Client: The target is a DUF222 domain-containing protein from Actinophytocola, and my binder is an antibody Fv.

Target sequence: MSVGNGMGELCGEAEFAELVTAMVNEAAPRLFAVVQELGERVDGRIAAWGMAFEDRADVVCDGATLLGVRSPECACRLLGRDPDVTARLVWVESPPVS

Starting Fv: VH: QVQLKESGPGLVAPSQSLSITCTVSGFSLKGDFINWVRQPPGKGLEWLGMIRNKEYTEYNSALKSRLSISKDNSKSQVFLKMNSLHTDDTARYYCAREFLMSLEYWGQGTTLTVSS VL: DIQMTQSPASLSASVGETVTITCRASGNIDGFVAWYQQKQGKSPQLLVYYASNLADGVPSRFSGSGSGTQYSLKINSLQPEDFGSYYCQHDDGDVVTFGGGTKLEIK

Structure prediction before any mutation:
């Protein structure tokens, strides 16, 4: 359900805010990170942040922004290239309902 | 500033062995993948192999029996050795640094001519 | 190993034209494609990585696209400095494969 088409007010301010929030929540990507584990649980770092959409992911890592990665798993392949590194896909949990 | 420079013998007789050195600067060789690529005159690019370290080295399957790639991190050097040279091995030889499964930085290349 | 079939092998175009170079992989490569430009007598230079991401300093008239087994490099508003050879490349994490190349000549 789209909110507004530029044709005057659809509703009051409080109702509009609820509609926009619902639209955002319905369309929101899932947030994830790619974590590089060095060795066997010796060390780790966040190598990239990503937004997963239905059919793609957009990813930001050191030195690059990757738009249109086919999946979060493809980002792990890119960032897990080094055989001494294990790339892990870690999803960020949704914040508490407020 | 990232730089790679290849150096080799220039001219070698058939059946002999080739050794080409790639000297790098501006990054730590220890943590990076170095690829070797060659280009015969007037022809396309042919991947030869790659090294991360002794345990992680890969070669072009058609050439694997004749190739050896090694490195010395303390000297910032990568070595390509090829045995049993043929005139078909005449080419420009490049080393290149990998970035996100692509070859971002290339050396200038060094030409090898295999001729009697 | 995946084979990369690049076409056309050669192409002539005028300044200002738009050209497209295509690579077809023998199997799905999930966007793991790079494109290189090589001017005569010079080393190859990376143009595009992971199908559609421009390397630093590459003009925005270059673009990469594609999915599955078919990928393209597009050059809008061709400039005189764009002549040379172009190569696609796939890296599966172990083995690198180049396409056969496309020689672009400016009329």
């Amino acid at each position: 359900m789209s909110v507004g088409n530029g044709m005057g007010e659809l509703c009051g301010e409080a109702e509009f805010a609820e509609l926009v929030t619902a639209m955002v929540n319905e369309a929101a990507p899932r947030l994830f990170a790619v974590v590089q584990e060095l060795g066997e649980r010796v060390d780790g770092r966040i190598a990239a942040w990503g937004m997963a959409f239905e059919d793609r992911a957009d990813v930001v890592c050191d030195g690059a922004t990757l738009l249109g990665v086919r999946s979060p798993e493809c980002a792990c392949r890119l960032l897990g290239r080094d055989p001494d590194v294990t790339a892990r896909l870690v999803w960020v949990e949704s914040p508490p309902v407020s | 500033q990232v730089q790679l420079k290849e150096s080799g013998p220039g001219l070698v007789a058939p059946s002999q062995s080739l050794s080409i050195t790639c000297t790098v600067s501006g990054f730590s060789l220890k943590g990076d993948f170095i690829n070797w690529v060659r280009q015969p005159p007037g022809k396309g690019l042919e991947w030869l192999g790659m090294i991360r370290n002794k345990e992680y080295t890969e070669y072009n399957s058609a050439l694997k029996s004749r190739l050896s790639i090694s490195k010395d991190n303390s000297k910032s050097q990568v070595f390509l050795k090829m045995n049993s040279l043929h005139t078909d091995d005449t080419a420009r030889y490049y080393c290149a640094r990998e970035f996100l499964m692509s070859l971002e930085y290339w050396g200038q290349g060094t030409t090898l001519t295999v001729s009697s | 190993d995946i084979q990369m079939t690049q076409s056309p092998a050669s192409l002539s175009a005028s300044v200002g034209e738009t050209v497209t170079i295509t690579c077809r992989a023998s199997g799905n490569i999930d966007g793991f494609v790079a494109w290189y430009q090589q001017k005569q007598g010079k080393s190859p230079q990376l143009l595009v990585y992971y199908a559609s991401n421009l390397a630093d300093g590459v003009p925005s008239r270059f673009s990469g696209s594609g999915s599955g087994t078919q990928y393209s490099l597009k050059i809008n508003s061709l400039q005189p400095e764009d002549f040379g050879s172009y190569y696609c490349q796939h890296d599966d994490g172990d083995v690198v494969t180049f396409g056969g190349g496309t020689k672009l000549e400016i009329k």

What does the binding site look like?

Consultant: It spans target Cys61 to Asp84: a strand carrying Ala64 and Leu66, a loop with Arg70, a helix presenting Cys74, Arg77 and Leu78, and a loop of Arg81, Asp82, Pro83 and Asp84. All the structures and binding effects we discuss are computed predictions, not laboratory measurements. Numbering is sequential along each chain, with no antibody scheme applied.

Client: Does the heavy-chain Glu98Asp variant enhance binding to the target?

Consultant: No, it is predicted to reduce binding. Glu98, in CDR-H3, forms a salt bridge with target Arg81. Aspartate keeps the charge but is one carbon shorter. The variant has no reliable pose, so I cannot say whether reach is the trouble in this setting.

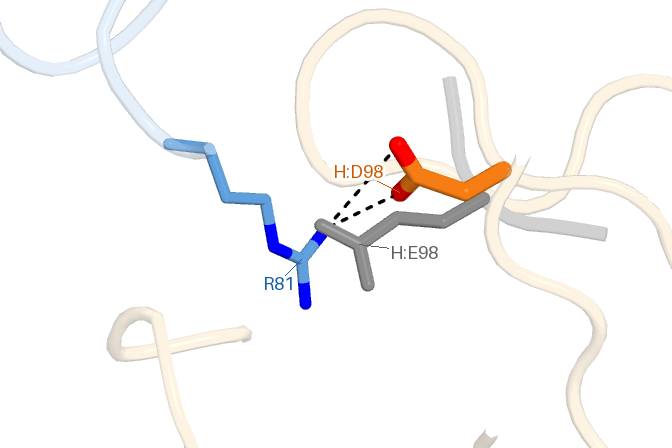
Heavy-chain Glu98Asp beside target Arg81, with the old side chain gray, the new one orange and the target's residues blue. In every panel, a dashed line is a polar contact in that particular model; the text follows the consensus of the predictions, so the two can differ.

Client: Is heavy-chain Arg52Ser a stronger or weaker binder than the parent sequence?

Consultant: Neither, it is predicted to be about on par, so the parent sequence stays. Arg52, in CDR-H2, forms salt bridges with target Asp82 and Asp84 and rests against Pro83, whereas serine makes no lasting contact. New interactions may compensate, including a hydrogen bond from heavy-chain Asn53 to target Asp82 and a salt bridge from light-chain Asp91 to target Arg81.

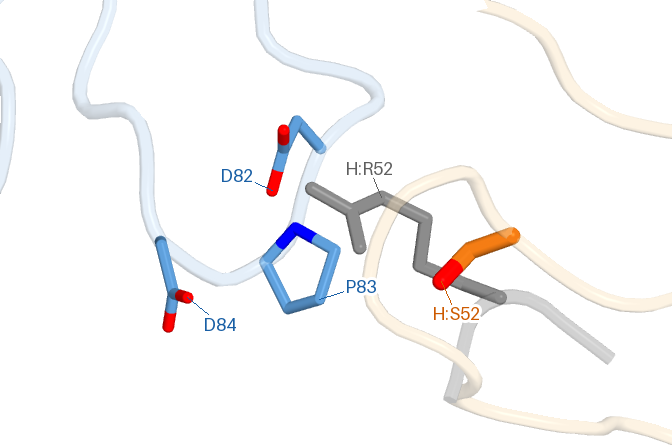
Heavy-chain Arg52Ser with target Asp82, Pro83 and Asp84.

Client: Does the variant with heavy-chain Phe33Lys and light-chain Ser52Phe bind less or more avidly?

Consultant: Less avidly, by prediction, and its placement is uncertain. Phe33, in CDR-H1, lies against target Arg81, Asp82 and Pro83, while Ser52, in CDR-L2, only grazes target Leu67. Trading a ring for a positive charge near Arg81 could hurt, but so could the added light-chain bulk.

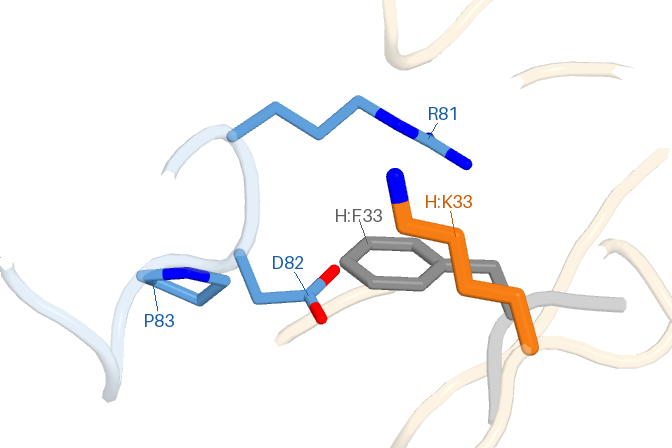
Heavy-chain Phe33Lys with target Arg81, Asp82 and Pro83.

Client: Explain briefly how light-chain Gly93Trp changes binding.

Consultant: It erodes predicted binding. Gly93, in CDR-L3, hydrogen-bonds to target Arg81 through its backbone. Tryptophan may crowd that spot or distort the loop, though no dependable structure shows which.

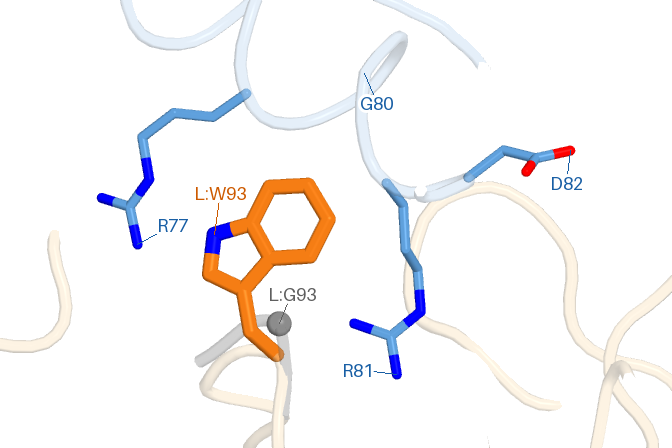
Light-chain Gly93Trp with target Arg77, Gly80, Arg81 and Asp82.

Client: How does heavy-chain Tyr56Val change affinity?

Consultant: It probably leaves the computed affinity unchanged, and it is not kept. Tyr56, in CDR-H2, leans on target Pro83, which valine hardly reaches. Heavy-chain Arg52 also loses both salt bridges, while heavy-chain Met50 meets target Arg81 and heavy-chain Asn53 bonds to target Asp82. The gains and losses seem to cancel.

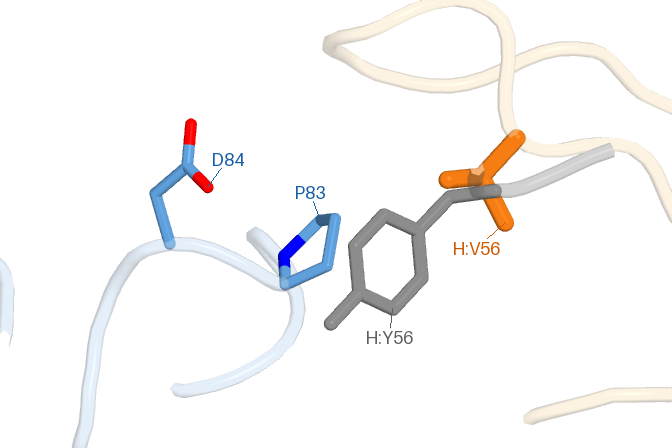
Heavy-chain Tyr56Val with target Pro83 and Asp84.

Client: Does light-chain Tyr49Trp enhance binding?

Consultant: No, modelled binding falls. This framework tyrosine sits against target Ala64 and Leu66 on the strand. The variant cannot be placed with confidence, but the larger double ring may be too bulky there.

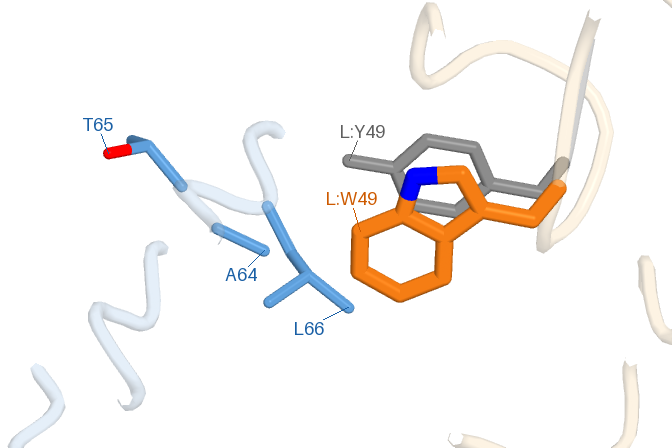
Light-chain Tyr49Trp with target Ala64, Thr65 and Leu66.

Client: Is light-chain Tyr49Lys stronger or weaker than the parent sequence?

Consultant: Stronger in the predictions, and it becomes the parent sequence. Lysine keeps the contact with target Leu66, plausibly through its hydrocarbon stem, and gives up Ala64. Heavy-chain Phe99 now reaches target Gly63, though light-chain Tyr50 leaves target Leu78. Given the tryptophan result, I infer that a slimmer, flexible side chain fits better beside this strand.

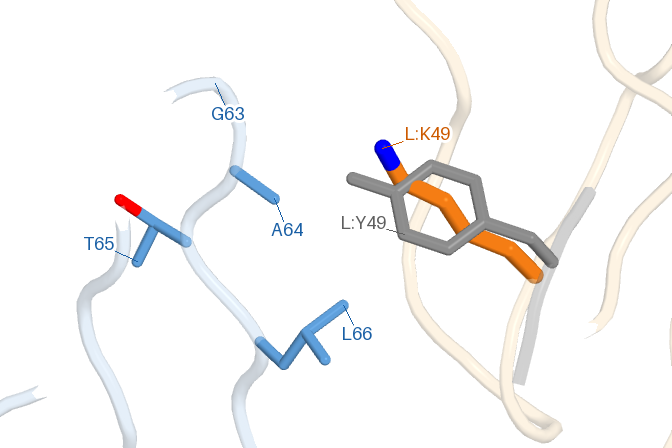
Light-chain Tyr49Lys with target Gly63, Ala64, Thr65 and Leu66.

Client: Does light-chain Phe32Glu bind less or more avidly than that parent sequence?

Consultant: Far less avidly, according to the predictions, with no trustworthy pose. Phe32, in CDR-L1, covers Cys74, Arg77 and Leu78 on the target helix. Glutamate could in principle pair with Arg77, but it removes a broad nonpolar surface and probably puts a charge against Leu78.

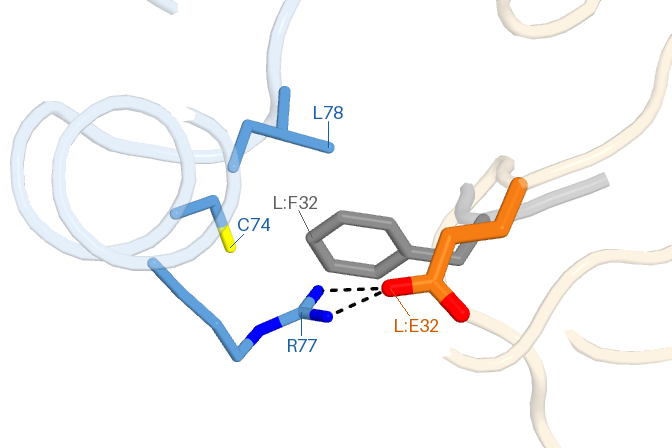
Light-chain Phe32Glu with target Cys74, Arg77 and Leu78.

Client: What does heavy-chain Leu100Gly do to binding?

Consultant: It sharply erodes computed binding. In the parent sequence, this CDR-H3 leucine nestles against target Leu78. The variant's pose is unresolved, but glycine has no side chain to offer and may also loosen the loop. Along with light-chain Phe32Glu, this suggests that Leu78 needs hydrophobic cover.

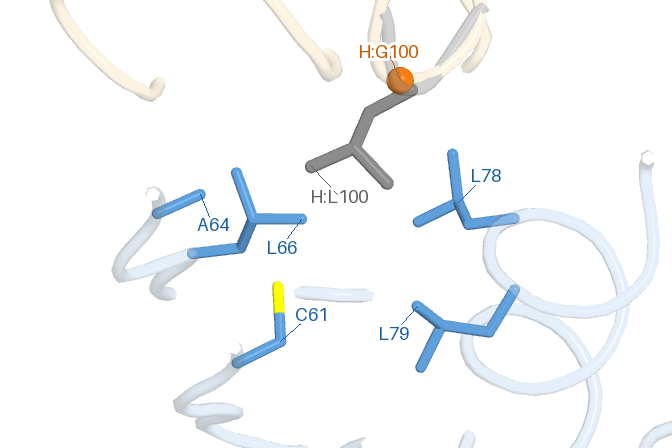
Heavy-chain Leu100Gly, laid onto the earlier design's pose, with target Ala64, Leu66, Leu78 and Leu79.

Client: How do heavy-chain Asn53Ser and Lys54Ser together change affinity?

Consultant: They are predicted to raise it, and both join the parent sequence. Neither old CDR-H2 residue holds a steady contact, whereas both serines hydrogen-bond to target Asp82, with Ser54 using its backbone too. Small hydroxyl side chains seem well suited to gathering around this carboxylate. Heavy-chain Arg52 also gains a bond to the backbone of target Arg81, and heavy-chain Phe99 and Leu100 pick up target Ala64 and Leu66, respectively. Neither mutation can be credited alone.

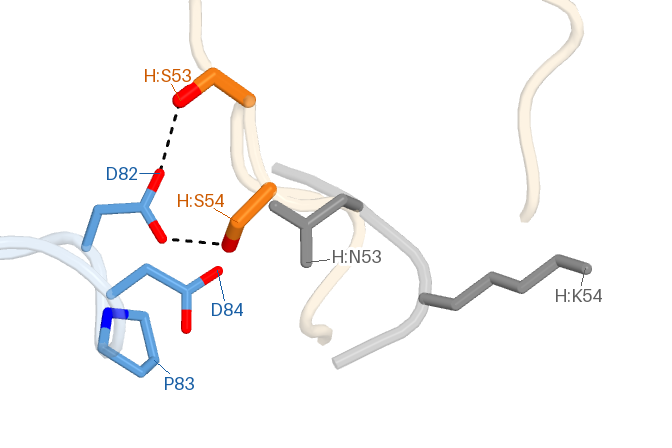
Heavy-chain Asn53Ser and Lys54Ser, with the old binder laid onto the new pose, beside target Asp82, Pro83 and Asp84.

Client: Does light-chain Gly31Asp enhance binding?

Consultant: No, it is expected to reduce binding. Gly31, in CDR-L1, only brushes target Arg70. Aspartate makes a salt bridge with that arginine, but the backbone of light-chain Gly66 loses its hydrogen bond to it. The new charge pair may not repay that loss, or the loop may need glycine's flexibility.

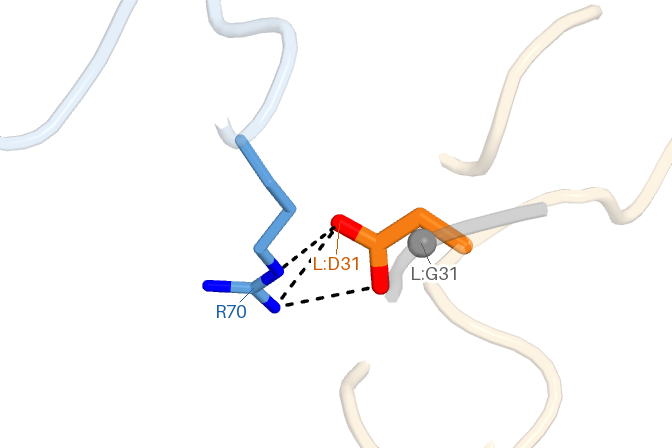
Light-chain Gly31Asp with target Arg70.

Client: Is heavy-chain Arg52Lys a stronger or weaker binder than the parent sequence?

Consultant: Stronger, as modelled, and it is carried forward. By now Arg52 touches target Asp82 and bonds to the backbone of target Arg81, but it also lies close to that arginine's positive charge. Lysine keeps only the backbone hydrogen bond, so relief of repulsion is a plausible reason.

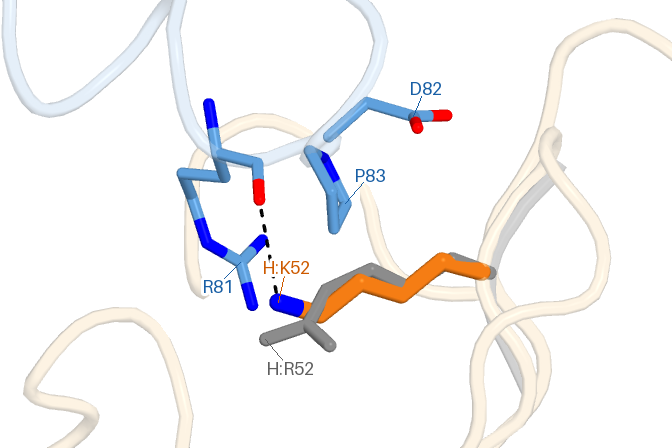
Heavy-chain Arg52Lys with target Arg81, Asp82 and Pro83.

Client: Does light-chain Gly31Arg bind less or more avidly?

Consultant: Far less avidly, the predictions say, and no convincing pose emerges. A large positive side chain replaces glycine next to target Arg70, which could cause repulsion. Since aspartate also loses ground here, charge is unlikely to be the whole story, and space or backbone shape probably matters too.

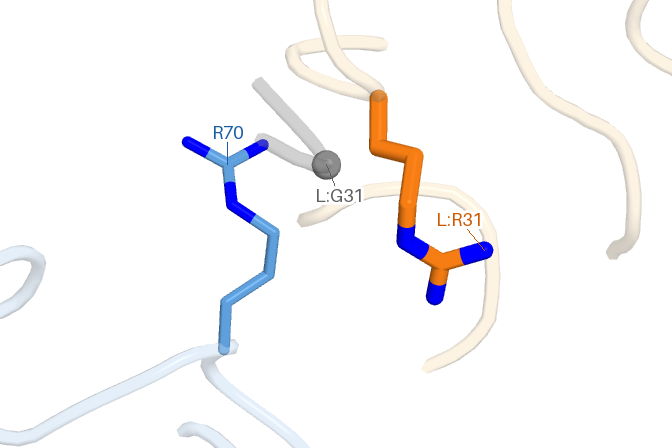
Light-chain Gly31Arg with target Arg70.

Client: Explain how heavy-chain Lys52Glu changes binding.

Consultant: It severely erodes predicted binding and leaves the pose in doubt. Glutamate's side chain cannot donate lysine's hydrogen bond to the backbone of target Arg81, and it brings negative charge toward target Asp82. Serine is tolerated here in the starting sequence, so I suspect the acid more than the missing positive charge.

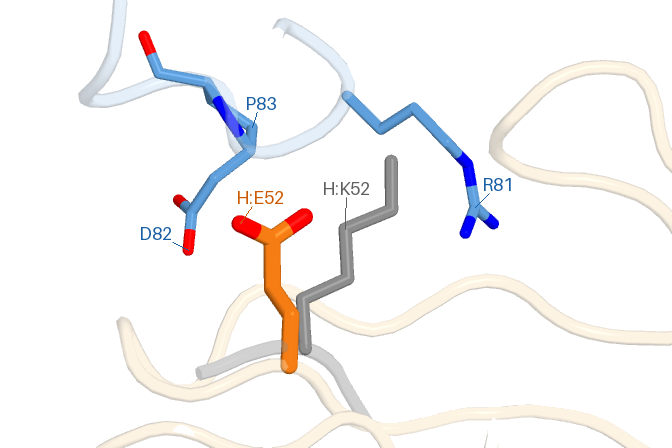
Heavy-chain Lys52Glu, laid onto the earlier design's pose, with target Arg81, Asp82 and Pro83.

Client: How does heavy-chain Glu98Asp change affinity in the present parent sequence?

Consultant: It probably raises it, going by the predictions, and it is kept. Both glutamate and aspartate form the salt bridge with target Arg81, so the contacts do not explain the gain. The same mutation is unfavorable in the starting sequence. Perhaps the intervening changes seat the target loop where a shorter acid fits better.

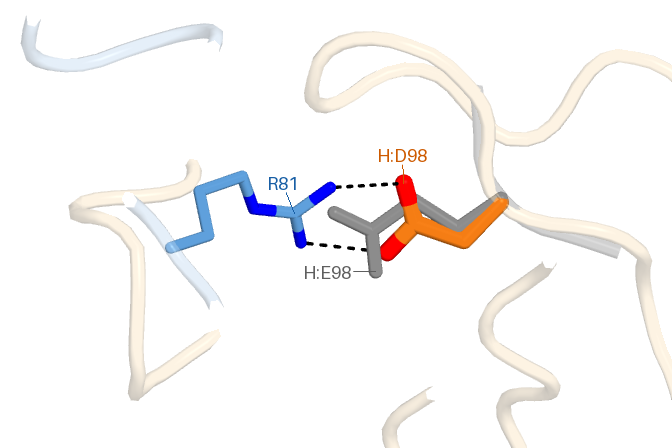
Heavy-chain Glu98Asp with target Arg81.

Client: Does combining heavy-chain Ser53Asp with light-chain Asp30His enhance binding?

Consultant: No, computed binding drops steeply, with no reliable arrangement of the complex. Ser53 hydrogen-bonds to target Asp82, which an aspartate could repel. Asp30, in CDR-L1, touches target Cys74 and forms a salt bridge with target Arg77, which histidine cannot reproduce. Either mutation, or both, could be responsible.

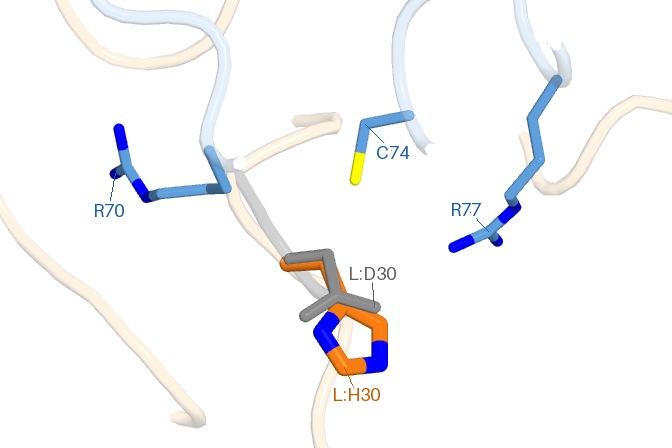
Light-chain Asp30His, laid onto the earlier design's pose, with target Arg70, Cys74 and Arg77.

Client: Is the variant with light-chain Asp30Thr and Gly31Asn stronger or weaker than the parent sequence?

Consultant: Much weaker by prediction, and its contacts cannot be read confidently. Threonine lacks the charge that pairs with target Arg77, and asparagine replaces the glycine beside target Arg70. Both echo earlier losses, but their effects cannot be separated.

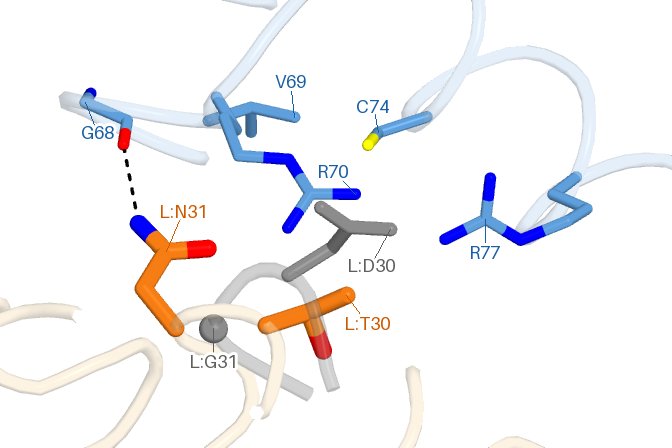
Light-chain Asp30Thr and Gly31Asn with target Arg70, Cys74 and Arg77.

Client: Which design is best overall?

Consultant: The one carrying heavy-chain Arg52Lys, Asn53Ser, Lys54Ser and Glu98Asp with light-chain Tyr49Lys. It is predicted to bind far better than the starting Fv, with moderate confidence in the modelled interface.

Its sequence is: VH: QVQLKESGPGLVAPSQSLSITCTVSGFSLKGDFINWVRQPPGKGLEWLGMIKSSEYTEYNSALKSRLSISKDNSKSQVFLKMNSLHTDDTARYYCARDFLMSLEYWGQGTTLTVSS VL: DIQMTQSPASLSASVGETVTITCRASGNIDGFVAWYQQKQGKSPQLLVKYASNLADGVPSRFSGSGSGTQYSLKINSLQPEDFGSYYCQHDDGDVVTFGGGTKLEIK

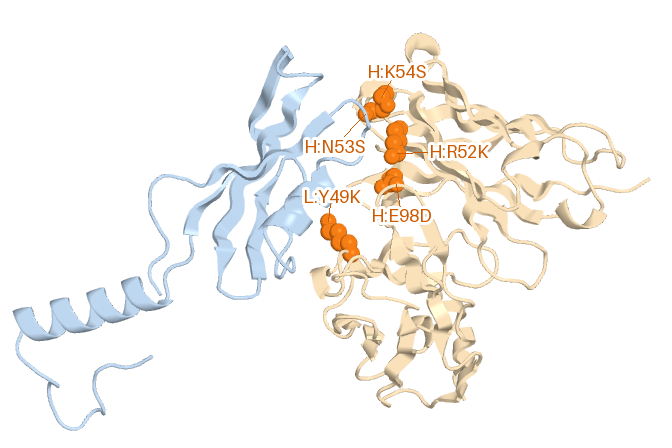
The whole final complex, with the target pale blue, the binder pale orange and the side chains that differ from the start as orange spheres.

Client: What does this target want from a binder?

Consultant: At the target's charged loop, the predictions favor hydrogen-bond donors and a well-placed acid. That means serines together at heavy-chain 53 and 54 for target Asp82, lysine at heavy-chain 52 for the backbone of target Arg81, and an acid at heavy-chain 98 for that arginine's charge. Aspartate is preferred at 98 only with the other mutations present. Heavy-chain Phe33 adds packing against the same loop.

On the target helix, they favor hydrophobic cover of Leu78 from light-chain Phe32 and heavy-chain Leu100. Light-chain Asp30 opposite target Arg77 also looks worth keeping, though it is never changed alone. Beside target Leu66 on the strand, light-chain 49 does best with slender lysine.

They argue against stripping that hydrophobic cover, putting an acid at heavy-chain 52, placing tryptophan at light-chain 49 or 93, or replacing light-chain Gly31, even to gain a salt bridge.